# Designing a nanobody against the LeuA allosteric domain

The target is a 2-isopropylmalate synthase LeuA allosteric (dimerisation) domain-containing protein from Candidatus Buchananbacteria.

Target sequence: MTQVSLIKMKAEETLPAPKGERFVVHLWPDQKSGHGGEGSSLIDALDACLKRMLNSLKLGEFNGQTSISAWRFLPGSDTDEKLRHRIWVEVTFKGARKCFDGSGETELMAVFAALSVCYRTLFNIELVRVQ

Starting nanobody, numbered sequentially rather than by an antibody scheme: QVQLVESGGGSVQAGGSLRLSCAASGKTSRIAIYGWFRQAPGKEREGVAALLTGVGRTYYADSVKGRFTVSLDNAKNTVYLQMNSLKPEDTALYYCAASGRLYGDLLDEKDYKYWGQGTQVTVSA

Here is the predicted structure of the unmutated complex.
Amino acid sequence: MTQVSLIKMKAEETLPAPKGERFVVHLWPDQKSGHGGEGSSLIDALDACLKRMLNSLKLGEFNGQTSISAWRFLPGSDTDEKLRHRIWVEVTFKGARKCFDGSGETELMAVFAALSVCYRTLFNIELVRVQ
Amino acid sequence: QVQLVESGGGSVQAGGSLRLSCAASGKTSRIAIYGWFRQAPGKEREGVAALLTGVGRTYYADSVKGRFTVSLDNAKNTVYLQMNSLKPEDTALYYCAASGRLYGDLLDEKDYKYWGQGTQVTVSA
């Protein structure tokens, strides 16, 4: 089990641009290093950002083995604010389709939760937020 | 918690059909996936079919594709397994299962938290 700690995670939605990239995600594994990723959706931006960060940490050997093939936000918890947002994600891995879900207080946290299960399951990499 | 109760098992000749039912109760709004599993005598339990509640997508083991159909009646919180063109090798104890989370594979029994008691299906040659 390889563990990757994150001390900060942030997302921004930008105004429409000619390239259609509307989301930027930033991840900080430590105080001095930040990684950015962009995409037309929040999960595509996080996926891009995670892959760049993992390359920098010399853990990117598996990056070409996954792609986001589908996703949809679903109704989250009505009673638990920490699970208000929920996402379903389909990942293509070595030609097979694998499904994950995640929930969180924000959309970014829900997407992060889903991809955390994905990386732990497929690559034995545990993504841990330091709070 | 979630409780699952199967029904509809029985005996049928090869080529016949059966419909299994799984009545779910409790905190069913938190279920992300229903699965059907089966265990033949002397064999390990295997996944047969799964249904993702949020997006309605279904998945089947290769051995039952085109013959079995999984469906959900949300109003009744009941999951069905329609089994057509039954073969003697379909003889097994059939289990309904559910999980609140998705862990990648949809027919892996270790990813399911809630289980029914099972209903016997016997297919005669």

All structures and outcomes described here are computed predictions, and none has been measured experimentally.

## 1. Asp105 to Asn

What happens when Asp105, in the binder's CDR3 loop, becomes Asn? Predicted affinity decreases sharply, and the starting design is kept. Asp105 forms a salt bridge with the target's Lys98, whereas with Asn the model cannot place the nanobody reliably. The two side chains are nearly the same size, so the lost negative charge is the likely cause.

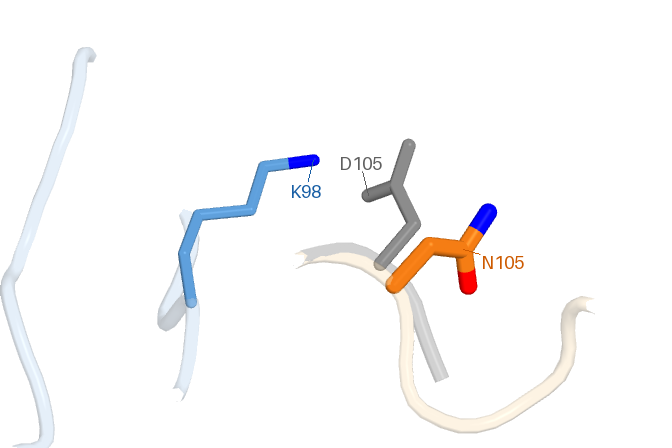
Asp105 to Asn beside the target's Lys98, with the old side chain gray, the new one orange and the target residue blue. Throughout, dashed lines are the polar contacts of just the one model drawn; a bond that most other predictions lack is treated as absent in the text.

## 2. Leu106 to Val

How does the binder respond to shortening its neighbouring Leu106 to Val? Computed binding goes up, and the mutation is carried forward. Both hydrophobic side chains rest against the target's Cys99, but now the binder's Tyr59 does too. Perhaps the smaller valine lets the surrounding residues settle closer to the target.

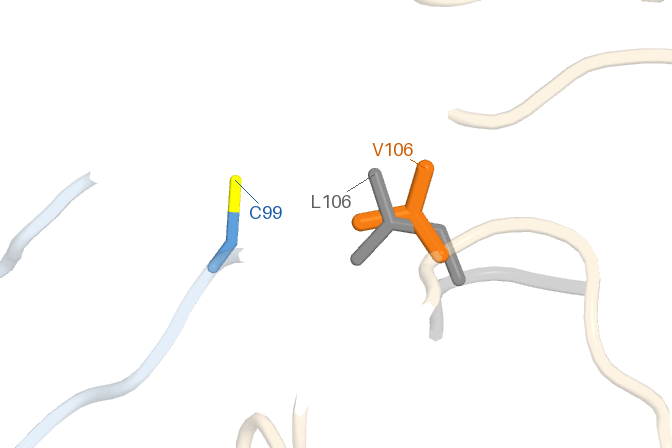
Leu106 to Val, with the target's Cys99.

## 3. Leu102 to His

What if Leu102, also in CDR3, becomes His? The predicted effect is strongly negative. Leucine lies against the target's Cys99, Phe100 and Asp101, with a backbone hydrogen bond to Asp101, while the variant has no dependable modelled complex. A flat, polar ring may fit this target strand poorly compared with a branched aliphatic chain.

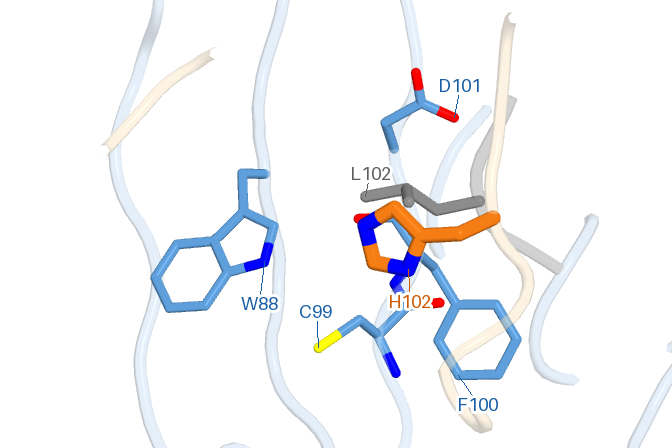
Leu102 to His, laid onto the earlier design's pose, with the target's Trp88, Cys99, Phe100 and Asp101.

## 4. Leu102 to Phe

And if the binder's Leu102 becomes Phe, a nonpolar ring? Computed binding goes far down. Leucine's fit along target residues Cys99 to Asp101 gives way to an uncertain docking. Since both rings fare badly, shape probably matters here, and hydrophobicity alone seems insufficient.

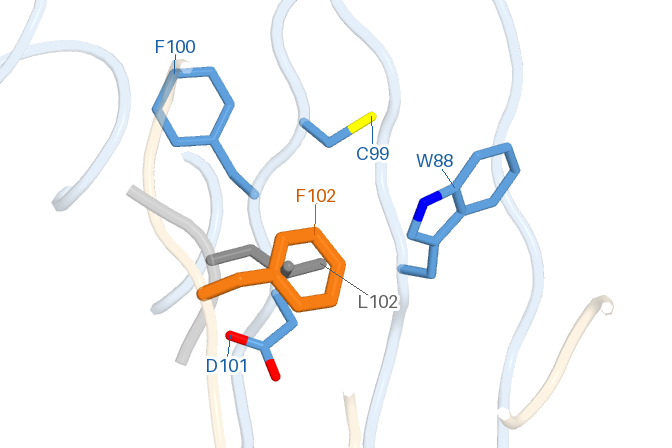
Leu102 to Phe, with the target's Trp88, Cys99, Phe100 and Asp101.

## 5. Leu52 to Ile

Does it matter if Leu52, in the binder's CDR2 loop, becomes its isomer Ile? Predicted affinity increases, so the best design so far now carries Ile52 and Val106. Either isomer contacts the target's Trp88 and Cys99, but the binder's Val55 gains a contact with the target's Leu74. Branching nearer the backbone may adjust the loop while preserving its hydrophobic fit.

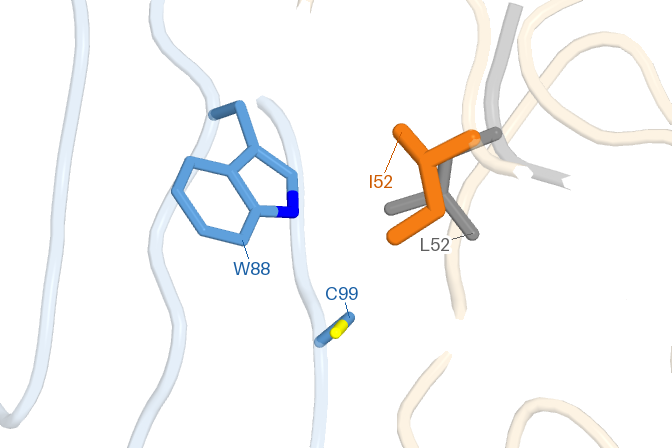
Leu52 to Ile, with the target's Trp88 and Cys99.

## 6. Leu102 to Phe

With Ile52 in the binder, what does Leu102 to Phe do? Once more, the variant is far less likely to bind, by the model. Leucine still lines the target's Cys99, Phe100 and Asp101, and phenylalanine again leaves the complex poorly defined. The CDR2 change apparently makes no room for a ring here.

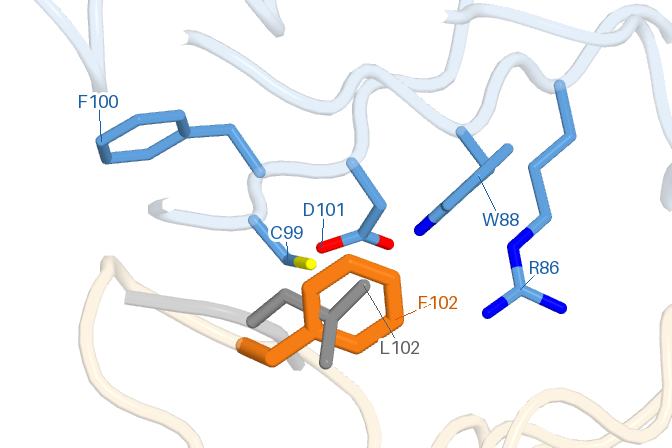
Leu102 to Phe, with the target's Arg86, Trp88, Cys99, Phe100 and Asp101.

## 7. Ile52 to Thr

What comes of changing the binder's Ile52 to Thr? This mutation is expected to reduce affinity greatly. Isoleucine sits against the target's Trp88 and Cys99, but no trustworthy arrangement emerges with threonine. It branches at the same carbon, yet is smaller and bears a hydroxyl, which probably suits this nonpolar patch badly.

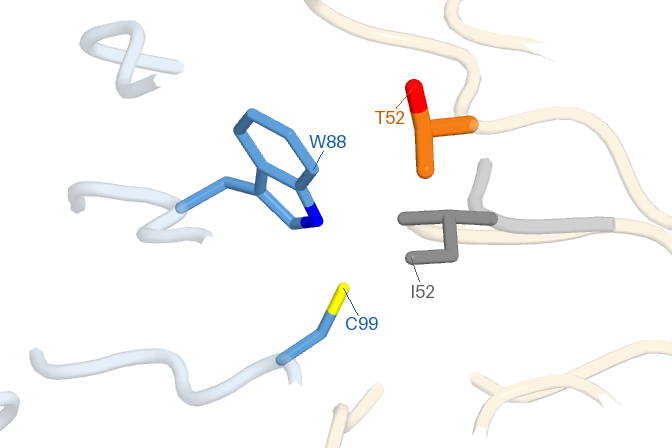
Ile52 to Thr, with the target's Trp88 and Cys99.

## 8. Asp105 to Glu

What if the binder's Asp105 becomes Glu, with the same charge and a longer reach? Predicted affinity decreases. In the best design so far, Asp105 only grazes the target's Lys98, while Glu lies against it and forms a salt bridge. However, the binder's Val55 loses the target's Leu74. The longer chain may shift the nanobody, costing more than the bridge returns.

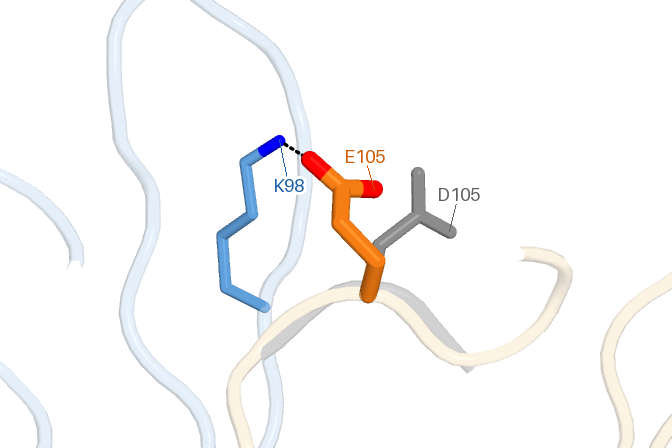
Asp105 to Glu, with the target's Lys98.

## 9. Tyr103 to Lys

How does Tyr103 to Lys, in the binder's CDR3, fare? The predicted effect is negative. Both residues merely brush the target's Cys99, Phe100, Val117 and Thr121. The binder's Leu102 gains a hydrogen bond between its backbone and that of the target's Asp101, but the binder's Ile52 loses the target's Cys99. That lost packing may contribute, though the contacts of position 103 itself explain little.

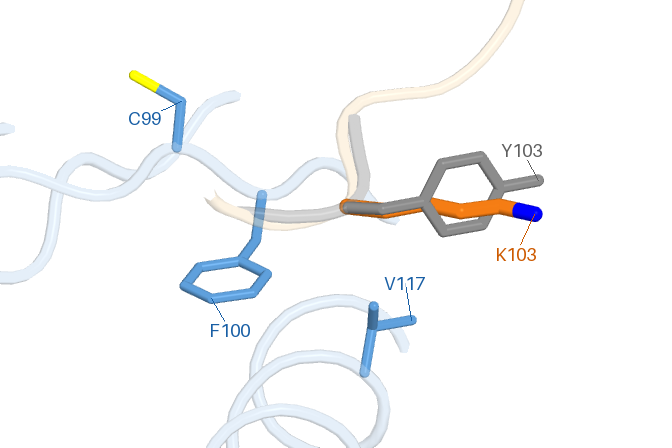
Tyr103 to Lys, with the target's Cys99, Phe100 and Val117.

## 10. Tyr59 to Ile

What happens when Tyr59, in the binder's CDR2, becomes Ile? Computed binding goes down steeply. Tyrosine hydrogen-bonds to the target's Glu90 and leans on Arg97 and Cys99, whereas isoleucine keeps no consistent contact with the target. It lacks the hydroxyl and is probably too short to span the gap.

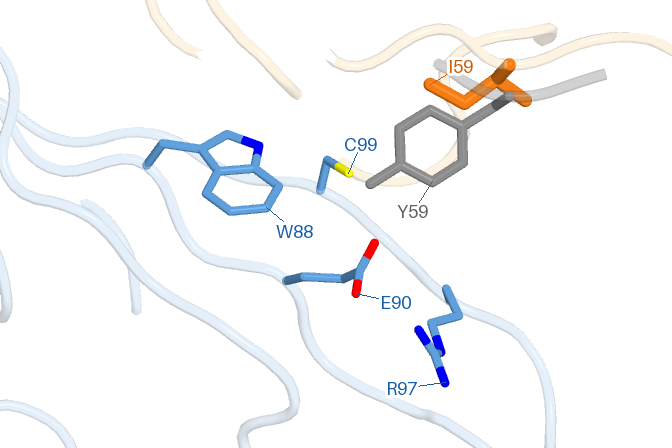
Tyr59 to Ile, with the target's Trp88, Glu90, Arg97 and Cys99.

## 11. Gly54 to Glu

What does Gly54 to Glu do, adding a charge to CDR2? It is expected to reduce affinity. Glycine hardly reaches the target's Arg72 and Leu74, while glutamate contacts Leu74 and forms a salt bridge with the target's Arg86. Meanwhile, the binder's Val55 parts from Leu74. As in trial 8, a new bridge seems not to compensate for disturbed packing, and losing glycine's flexibility may also count.

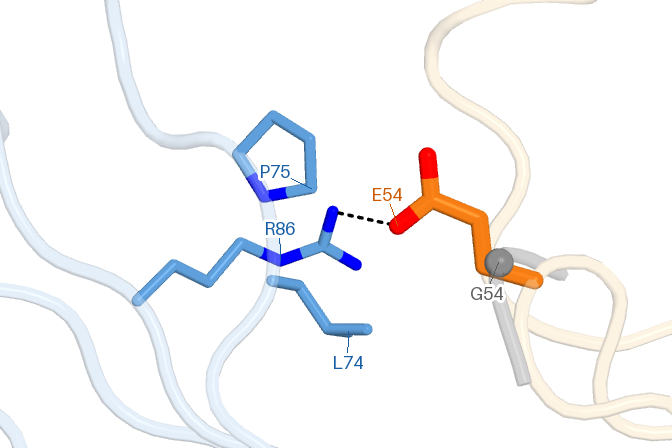
Gly54 to Glu, with the target's Leu74, Pro75 and Arg86.

## 12. Gly104 to Trp

What if the binder's Gly104, in CDR3, becomes Trp? Predicted affinity decreases by a large margin. The glycine backbone hydrogen-bonds to the backbone of the target's Cys99, and with tryptophan the nanobody's position becomes uncertain. So close an approach between main chains probably leaves no space for a bulky ring.

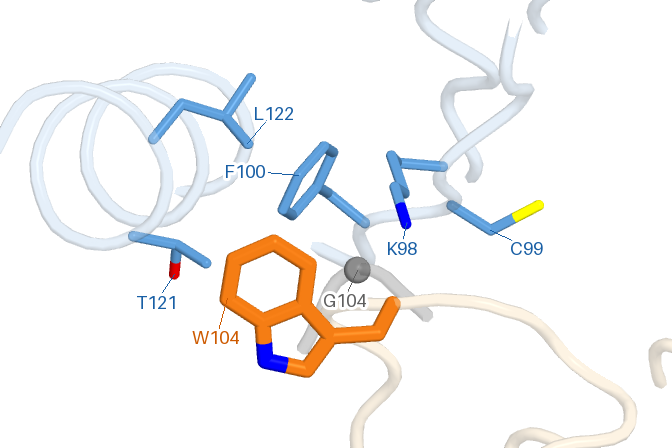
Gly104 to Trp, with the target's Lys98, Cys99, Phe100, Thr121 and Leu122.

## 13. Asp105 to Thr

Where does Asp105 to Thr leave the binder? It is much less likely to bind, by the model. Both residues make only glancing contact with the target's Lys98, so the contacts do not explain the drop. Charge is a plausible reason, since neutral Asn and Thr each bring a larger predicted loss than acidic Glu.

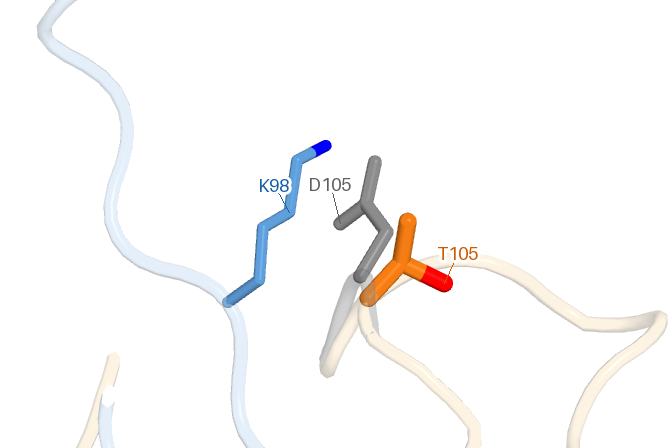
Asp105 to Thr, with the target's Lys98.

## 14. Ile52 to Phe

What follows from enlarging the binder's Ile52 to Phe? The predicted effect is negative and large. Isoleucine nestles against the target's Trp88 and Cys99, but the model finds no reliable placement for the variant. Although aromatic rings can pair well with tryptophan, this one may exceed the available space.

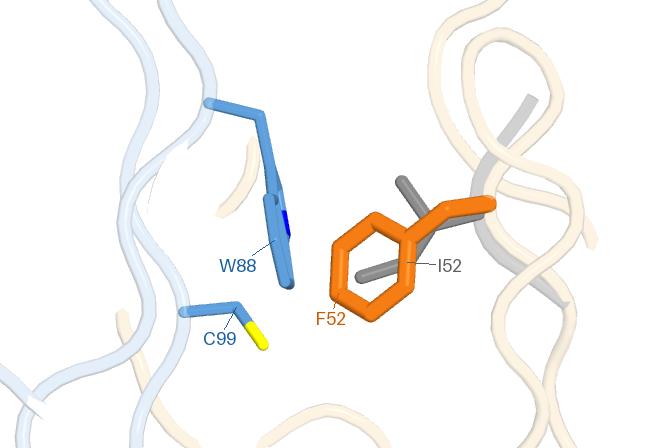
Ile52 to Phe, laid onto the earlier design's pose, with the target's Trp88 and Cys99.

## 15. Thr53 to Met

How about Thr53 to Met, one step along the binder's CDR2? Computed binding is essentially unchanged, and Thr53 stays. Either side chain only skims the target's Leu74, which may explain the tolerance. The binder's Ile52 loses the target's Cys99 here too, suggesting that this loss alone does not account for trial 9.

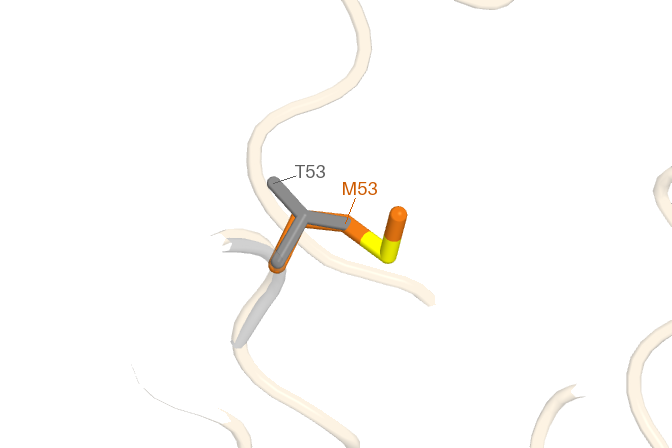
Thr53 to Met, with no target residue near enough to be drawn.

## 16. Ile52 to Ala

What does trimming the binder's Ile52 to Ala do? Predicted affinity decreases markedly. The contacts with the target's Trp88 and Cys99 give way to an ill-defined complex, presumably because a methyl group cannot fill the space. Together with Thr and Phe, this points to a need for a medium-sized aliphatic side chain.

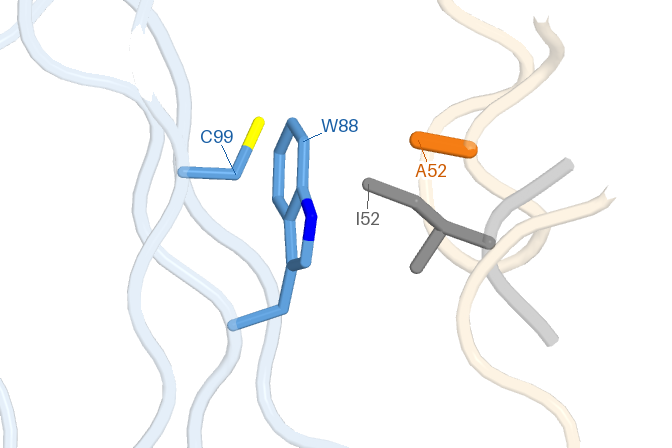
Ile52 to Ala, with the target's Trp88 and Cys99.

## 17. Tyr59 to Met

What if the binder's Tyr59 becomes the long, flexible Met? Computed binding goes down, though less than with Ile. Methionine holds no lasting contact in place of tyrosine's with the target's Glu90, Arg97 and Cys99. Its flexibility may soften the loss, but it offers neither ring nor hydroxyl.

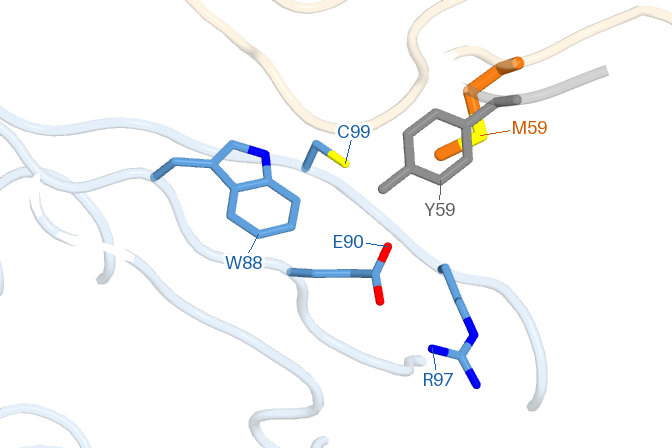
Tyr59 to Met, with the target's Trp88, Glu90, Arg97 and Cys99.

## 18. Tyr59 to Leu

How does the binder fare with Tyr59 to Leu? The mutation is expected to reduce affinity severely. Leucine gives up the hydrogen bond to the target's Glu90 and the packing against Arg97 and Cys99, with nothing stable in exchange. Hydrophobicity alone appears unable to replace tyrosine.

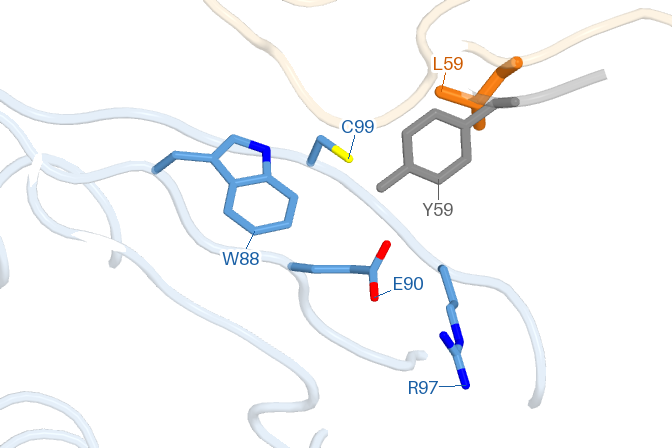
Tyr59 to Leu, with the target's Trp88, Glu90, Arg97 and Cys99.

## What this target wants from a binder

The best design overall combines Leu106 to Val with Leu52 to Ile. Its predicted affinity is far higher than that of the starting design, and its interface is modelled with confidence.

Final sequence: QVQLVESGGGSVQAGGSLRLSCAASGKTSRIAIYGWFRQAPGKEREGVAALITGVGRTYYADSVKGRFTVSLDNAKNTVYLQMNSLKPEDTALYYCAASGRLYGDVLDEKDYKYWGQGTQVTVSA

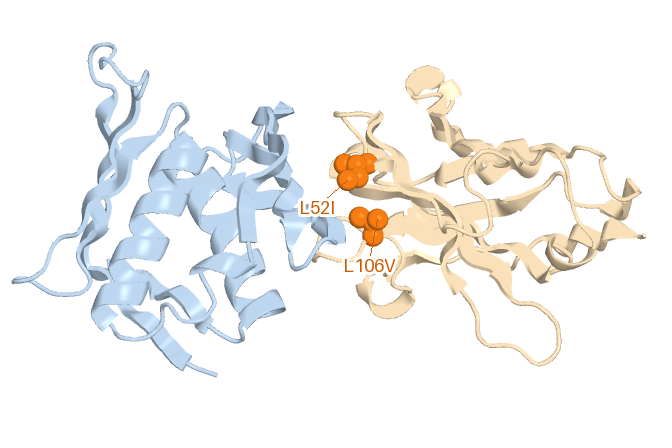
The whole final complex, with the target pale blue, the binder pale orange and the changed side chains, Ile52 and Val106, as orange spheres.

The predictions favor a close fit to the target's strands around Trp88 and Cys99. In the binder's CDR2, that means a medium aliphatic residue at position 52, preferably Ile, and the ring and hydroxyl of Tyr59. The binder's Val55 covers the target's Arg72, Leu74 and Trp88, and its Arg57 and Arg101 form salt bridges with the target's Glu90 and Asp101, respectively, though no trial tests these three positions.

In CDR3, the predictions favor branched Leu at 102, Tyr over Lys at 103, Gly for close backbone pairing at 104, short acidic Asp at 105 and compact Val at 106.

They argue against rings at binder positions 52, 102 and 104, small or polar residues at 52, aliphatic replacements for Tyr59, a neutral residue at 105, and new salt bridges that come at the expense of existing hydrophobic packing.